A nanobody and its variants against a bacterial calcium-binding protein

The starting design was a nanobody seated across the helices and neighboring loops of a bacterial calcium-binding protein. Every structure here was modeled, and every binding outcome was predicted from those models rather than measured. Numbering runs sequentially along each chain.

Target: MSTWTPAALEALIEEATIDAYGEDEQLTGFFTMIEESLAVPFTTTVLGVEVSVVGVDLTDDGRVVAHRARGAVRQDIGILDLPLPEPAPEGSQWIEAYRYWAR

Starting design: EVQLVESGGGLVQPGGSLTLSCAASGFTVSSYFNAWYRQAPGKKRELVAGILRTGGTIYMDSVKGRFTISRDNAKNSVYLQMNSLRAEDTAVYYCATHLKSYYGGRLRYRLLWGQGTLVTVSS

Predicted starting complex, target first:
Amino acid sequence: MSTWTPAALEALIEEATIDAYGEDEQLTGFFTMIEESLAVPFTTTVLGVEVSVVGVDLTDDGRVVAHRARGAVRQDIGILDLPLPEPAPEGSQWIEAYRYWAR
Amino acid sequence: EVQLVESGGGLVQPGGSLTLSCAASGFTVSSYFNAWYRQAPGKKRELVAGILRTGGTIYMDSVKGRFTISRDNAKNSVYLQMNSLRAEDTAVYYCATHLKSYYGGRLRYRLLWGQGTLVTVSS
Repeated sequence: MSTWTPAALEALIEEATIDAYGEDEQLTGFFTMIEESLAVPFTTTVLGVEVSVVGVDLTDDGRVVAHRARGAVRQDIGILDLPLPEPAPEGSQWIEAYRYWAR
Repeated sequence: EVQLVESGGGLVQPGGSLTLSCAASGFTVSSYFNAWYRQAPGKKRELVAGILRTGGTIYMDSVKGRFTISRDNAKNSVYLQMNSLRAEDTAVYYCATHLKSYYGGRLRYRLLWGQGTLVTVSS
């Protein structure tokens, strides 16, 4: 579970979204913070299946997604739907802040 | 050239105190988010404490009430006061600054890291 209190998550949200006006800029702030900070690759389990997360992206319709490797075909999963492994990867506090912001 | 240099690590007994220092050059610390991270052997590096541009502070639960992050703008430095140290606080402590810039209208973050300073808490 999160090692961060709600107050700490609010502070992380403030940092990721500083100088952002409106939800589009705030989302971009979270995406760029996660892209810079999250250690990839890492493995997690989604609905009983192991997946390797190799990167993140921001879709045209405004979703932050994780790239997962599956042979030659890459597929995306929304970060809000992605289970984090234990131990969580370095930089995962920014995913937790994003989730808290989006709740 | 931007740089962070940590100092103040060492061997300390449980219940003891240490002050870590982080001297910045090439940029102004008060313009950015400054943080202390730590990495214990065999563990992933984790955020321990942070101080916002606005001066607000955050702490991971296990250090709250024992550690204090602070900033001295005149010395362009960030500090971590560690009190009531425990064996589980043993780690390499890293100062980090989340540099940001707008490039082509796009926000970019760059994590700037110091070299790390070892803190060993042992009897």

Binder F33, in CDR1, lay against target E15 and W94. In CDR2, L52 and I58 covered target A8, A11, L12 and E15, while R53 met target I18 and D19. In CDR3, H98 touched target M33 and W94, and R106, Y109 and L111 lined the target's T32 to E36 stretch. Framework residues Y37, R45, L47 and M60 reached target W4, E90 and Q93. Each step made two binder swaps in the incumbent, the best design so far.

Step 1. H98L/K100P changed CDR3, where H98 rested on target M33 and W94 and K100 grazed target I18. With these swaps, predicted affinity fell sharply, and the start remained the incumbent. No reliable binding mode emerged. Losing the polar histidine ring or constraining the loop with proline could each have been responsible.

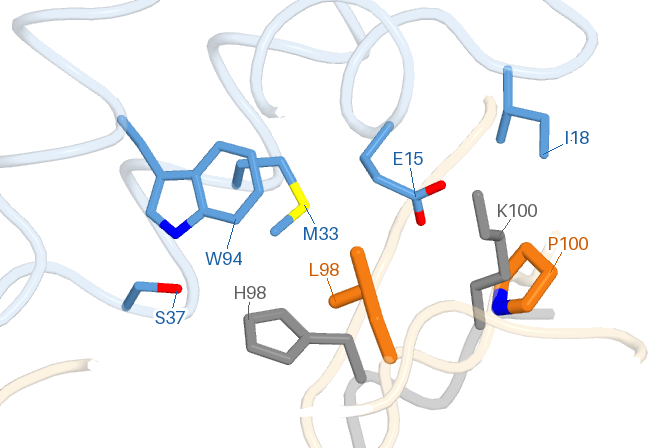
H98L/K100P near target I18, M33 and W94, with old side chains gray, new ones orange and target residues blue. Dashes in these pictures mark polar contacts in a single prediction; the text counts only contacts that most of the models share.

Step 2. G56R/I58F changed CDR2, where G56 had no lasting target contact and I58 lay on target A8 and L12. The pair merited a look because it improved predicted binding, and it became the incumbent. R56 formed salt bridges with target E10 and E14, leaned on E10 and A11, and hydrogen-bonded to the A7 backbone. F58 covered target W4, A8, A11 and L12, and binder L52 gained contact with target E14. Charge pairing and fuller coverage of a nonpolar patch were both plausible contributors.

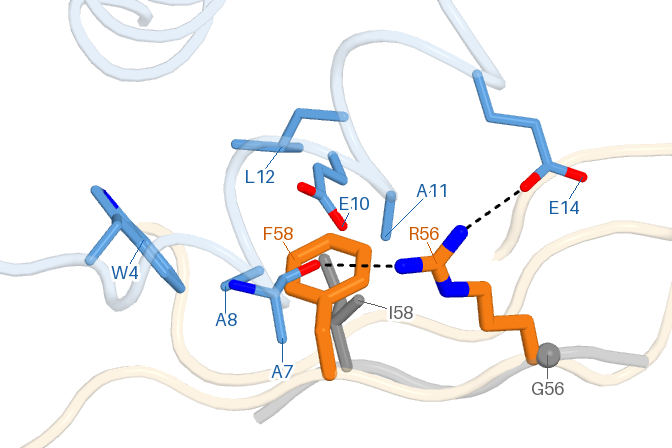
G56R/I58F with target W4, A7, A8, E10, A11, L12 and E14.

Step 3. F58Y/Y102K altered the ring covering target W4, A8, A11 and L12, plus a CDR3 tyrosine with no steady partner. The takeaway was that predicted binding deteriorated badly, so the incumbent stayed. The variant could not be placed with confidence. A hydroxyl may have been costly to bury in that nonpolar patch, though Y102K could also have contributed.

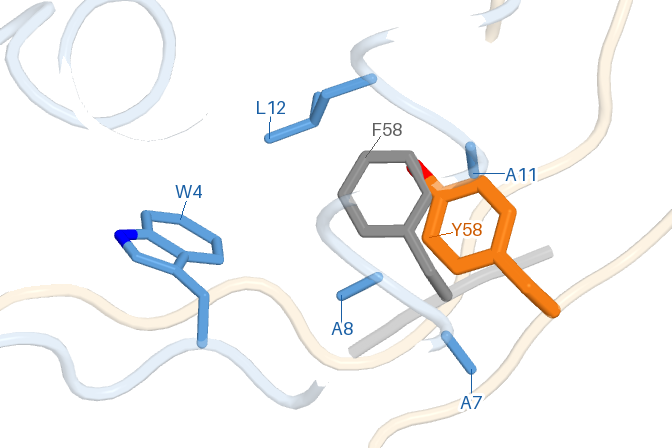
F58Y beside target W4, A8, A11 and L12.

Step 4. T54K/L107Q replaced two peripheral residues: T54 in CDR2 brushed target E14, and L107 in CDR3 brushed target G29 and T32. In silico, affinity declined relative to the incumbent, which was kept. K54 found no regular partner despite the nearby acid, and Q107 only skimmed target I18 and D19. Such faint contacts did not clearly explain the decline.

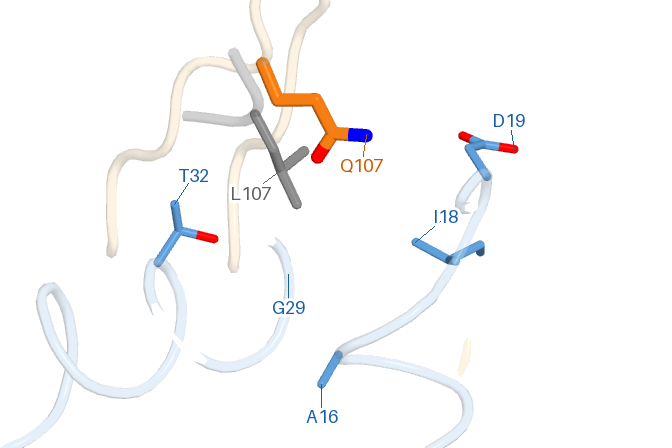
L107Q among target I18, D19, G29 and T32.

Step 5. F33Y/L111G changed the CDR1 ring lying on target E15 and W94 and the CDR3 leucine that met target E36 through packing and a backbone hydrogen bond. The model suggested that this left affinity far lower than before, and the pair was dropped. No dependable complex formed. An awkwardly placed hydroxyl or a loop loosened by glycine might have been the cause.

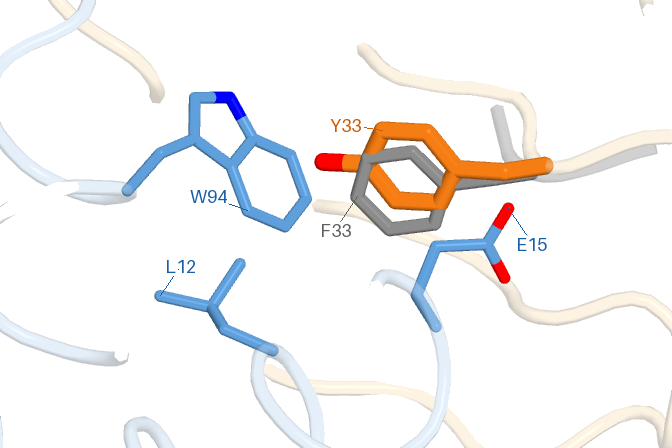
F33Y near target L12, E15 and W94.

Step 6. K100R/L111K swapped a lysine lightly touching target I18 and the leucine against target E36. Versus the incumbent, predicted binding was much weaker, and neither swap was kept. The variant's position was uncertain, leaving no contacts to interpret. Adding positive charge near an acidic surface was apparently not sufficient.

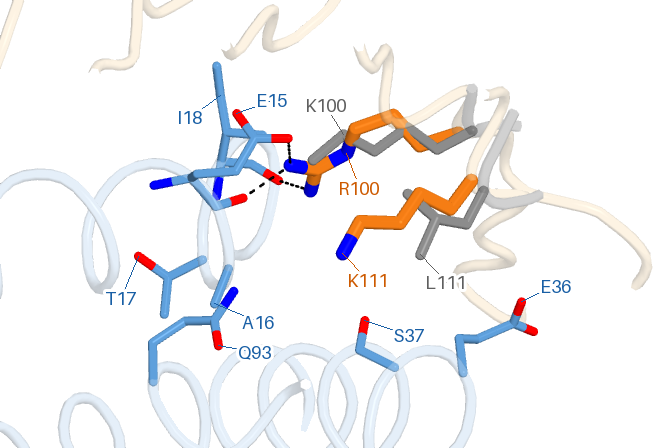
K100R/L111K with target E15, I18, E36 and S37.

Step 7. L52W/T54N changed two CDR2 residues at target E14, which L52 pressed against and T54 only grazed. With both swaps, expected affinity dropped steeply, and the incumbent stood. No convincing pose was found. Tryptophan may have been too bulky for the space beside the helix, although its effect was not separated from that of T54N.

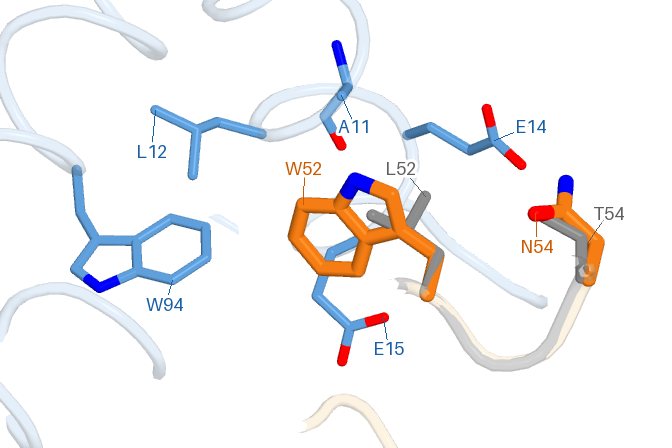
L52W/T54N overlaid on the incumbent's pose, near target A11, E14 and E15.

Step 8. T54N/H98L replaced the threonine at the edge of target E14 and the histidine on target M33 and W94. This pair was worth noting because it severely impaired modeled binding, and it was set aside. It gave no trustworthy contacts. Both swaps had appeared in earlier losses, but the closer involvement of H98 with the target made it the likelier cause.

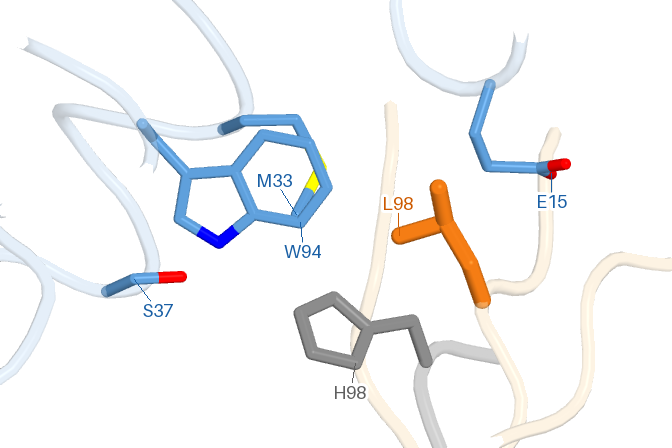
H98L beside target E15, M33, S37 and W94.

Step 9. F33T/R110S removed the ring on target E15 and W94 and a CDR3 arginine that just reached target E36. The upshot was a large deterioration in predicted binding, with no change of incumbent. The model settled on no clear arrangement. Threonine probably could not fill the space of a phenyl ring, and the lost positive charge may also have mattered.

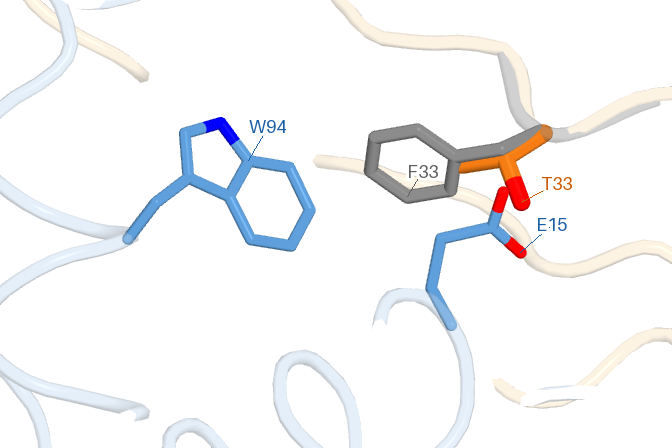
F33T superimposed on the incumbent's pose, with target E15 and W94.

Step 10. H98L/R110K exchanged the histidine against target M33 and W94 and the arginine skimming target E36. Computed affinity fell far below that of the incumbent, which carried on. The complex was again uncertain. Since R110K preserved the charge and H98L had now fared poorly with three different partners, leucine seemed ill suited to position 98.

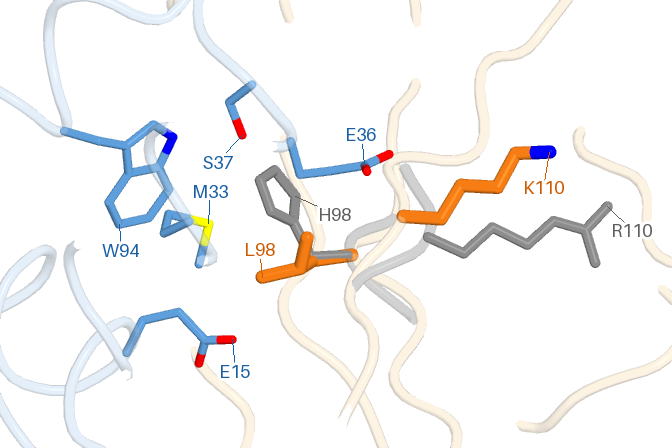
H98L/R110K laid onto the incumbent's pose, near target M33, E36 and W94.

Step 11. R56Q/F58Y altered the arginine bridging target E10 and E14 and the ring over target W4, A8, A11 and L12. The model put affinity much lower than before, so R56 and F58 stayed. No pose was reliable. Glutamine cannot form salt bridges, and the tyrosine hydroxyl may have added a burial penalty.

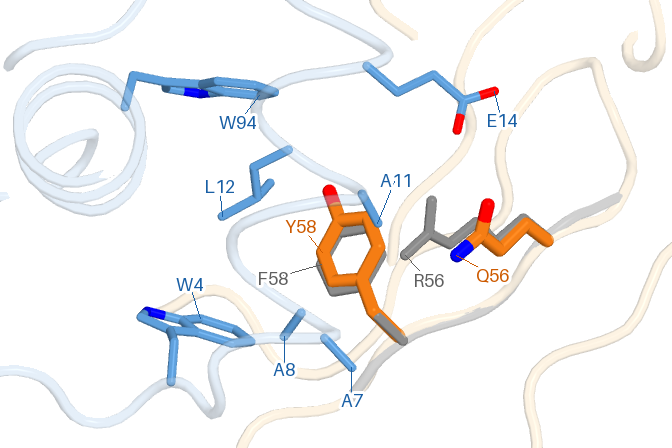
R56Q/F58Y overlaid on the incumbent's pose, with target W4, A8, A11, L12 and E14.

Step 12. R56K/K100S replaced the arginine contacting target A7, E10, A11 and E14 and the lysine grazing target I18. Against the incumbent, the prediction was weaker binding, and the variant was not retained. K56 kept only the salt bridge to target E14, while S100 had no stable contact. Lysine seemed to supply the charge without arginine's broader hydrogen bonding and packing, though K100S may have shared in the loss.

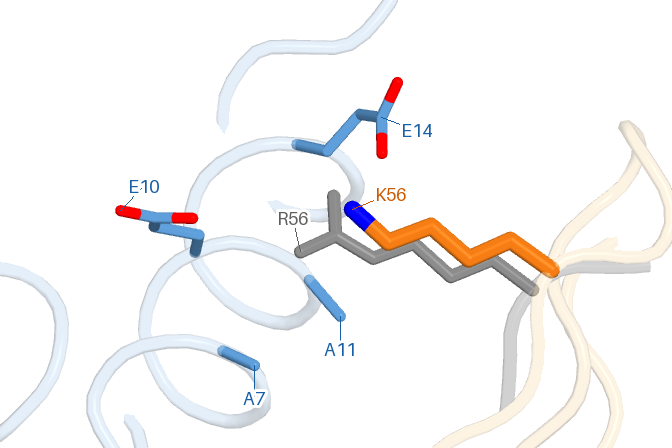
R56K beside target A7, E10, A11 and E14.

Step 13. Y109F/L111N changed CDR3, where Y109 lay on target T32, M33 and E36, and L111 packed and made a backbone hydrogen bond with E36. With these swaps, predicted affinity rose greatly, and the variant became the incumbent. F109 kept the same packing, while N111 merely brushed target S37. Binder H98 gained packing and a hydrogen bond with target E15, binder Y102 settled on target D19, and binder F33 lost target W94. The loop may have reseated more favorably, but neither swap could be credited alone.

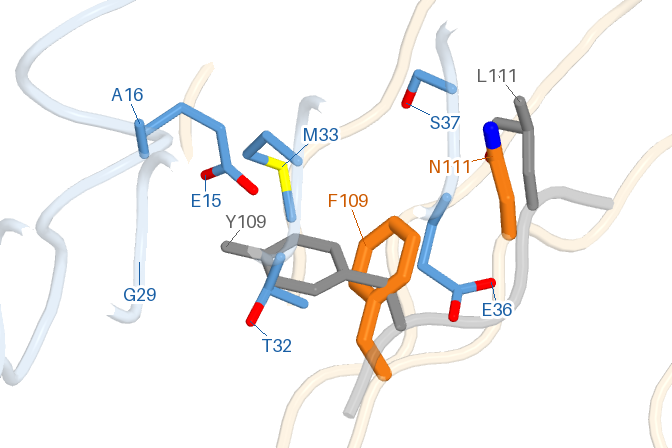
Y109F/L111N with target T32, M33, E36 and S37.

Step 14. L107W/F109P replaced the leucine now resting on target T32 and the ring on target T32, M33 and E36. The pair deserved a note because it greatly impaired predicted binding, and it was discarded. No credible placement emerged. Proline would remove the aromatic surface and restrict the backbone, while tryptophan might crowd the helix.

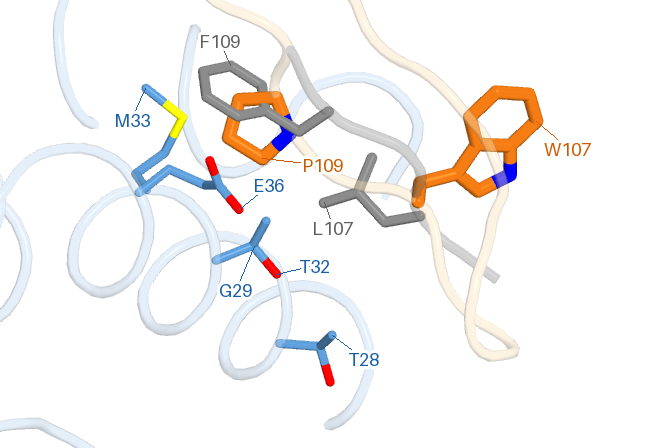
L107W/F109P near target T28, G29, T32, M33 and E36.

Step 15. Y59H/H98A changed a CDR2 tyrosine in slight contact with target W4 and A8, and the histidine now engaging target E15 and W94. The takeaway was far poorer computed binding, leaving the incumbent in place. The interface could not be defined. Together with the leucine variants, this suggested a need for histidine's shape or polarity, although H98 was never changed alone.

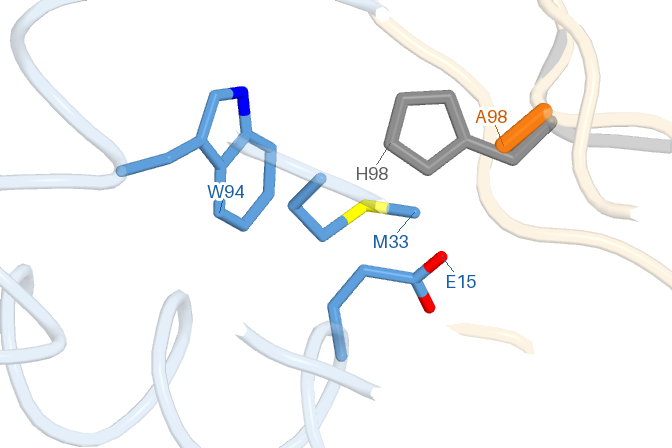
H98A superimposed on the incumbent's pose, beside target E15, M33 and W94.

Step 16. R56L/F58Y swapped the arginine bonded to target E14 and the A7 backbone, and the ring on the target's W4 and L12 patch. In silico, affinity declined steeply from the incumbent's, and both swaps were dropped. The binding mode was unresolved. Leucine could make neither polar bond, and a third large loss involving F58Y added to the suspicion that its hydroxyl fitted poorly.

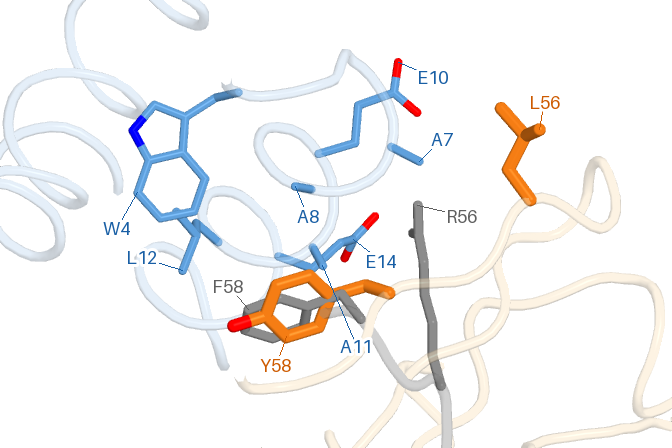
R56L/F58Y among target W4, A7, E10, L12 and E14.

Step 17. L52H/Y59W replaced the leucine against target A11 and E14 and the tyrosine brushing target W4 and A8. The model suggested that this left affinity much lower, and the incumbent held. No pose could be trusted. As in step 7, a ring at position 52 may have fitted worse than leucine, though extra bulk at 59 was another possibility.

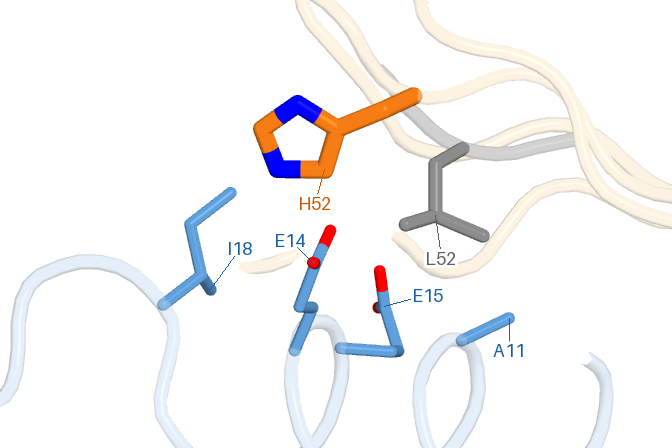
L52H near target A11, E14, E15 and I18.

Step 18. T54Y/K100Y changed the threonine grazing target E14 and a lysine that by now touched target M33 and held E15 through a salt bridge and a hydrogen bond to its backbone. Versus the incumbent, predicted binding was about equivalent, so the incumbent stayed. Y54 had no consistent partner, while Y100 lay on target I18 and hydrogen-bonded to D19. Binder H98 lost target E15, binder L107 moved from target T32 to I18, and binder Y102 and R106 gained contacts with the target's D19 backbone and T28, respectively. The gains apparently offset the losses.

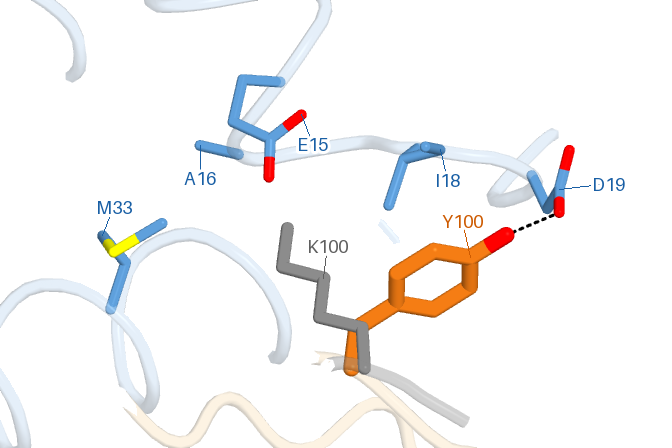
K100Y with target E15, I18, D19 and M33.

The best design overall came from step 13 and carried G56R/I58F/Y109F/L111N. Its interface was modeled with confidence, and its predicted binding was far better than that of the start.

Final design: EVQLVESGGGLVQPGGSLTLSCAASGFTVSSYFNAWYRQAPGKKRELVAGILRTGRTFYMDSVKGRFTISRDNAKNSVYLQMNSLRAEDTAVYYCATHLKSYYGGRLRFRNLWGQGTLVTVSS

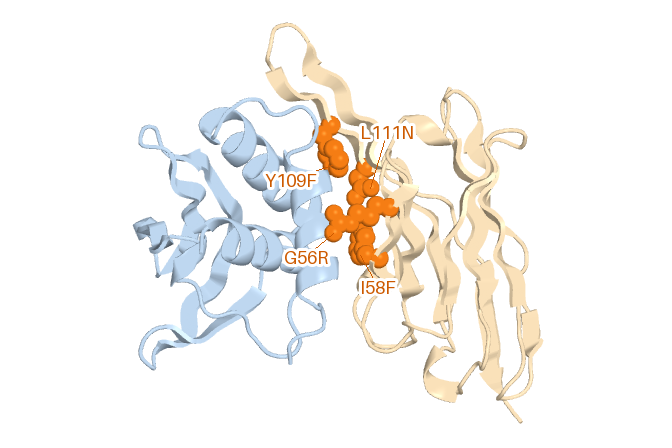
The whole final complex, with the target pale blue, the binder pale orange and the side chains that differ from the start as orange spheres.

Along the target's first helix, the predictions favored arginine at binder position 56, reaching target E10, E14 and the A7 backbone, together with phenylalanine at 58 over target W4, A8, A11 and L12. Nearby, they favored keeping binder L52 and F33. In CDR3, they favored histidine at 98 beside target W94 and E15, and phenylalanine at 109 on target T32, M33 and E36, paired with asparagine at 111. Binder R45 and R53 supplied salt bridges to target E90 and D19, and binder Y37, L47 and M60 covered target Q93 and W4, although none of these five was varied.

The predictions argued against tyrosine at binder position 58, rings at 52, proline in CDR3, and the tested replacements for F33, R56 and H98. Positions 54 and 100 tolerated tyrosines together without benefit. Because all swaps came in pairs, these single-position preferences remained inferences. Overall, the models favored phenyl rings without hydroxyls on the target's nonpolar patches, and positive side chains placed where they could directly engage its acidic residues.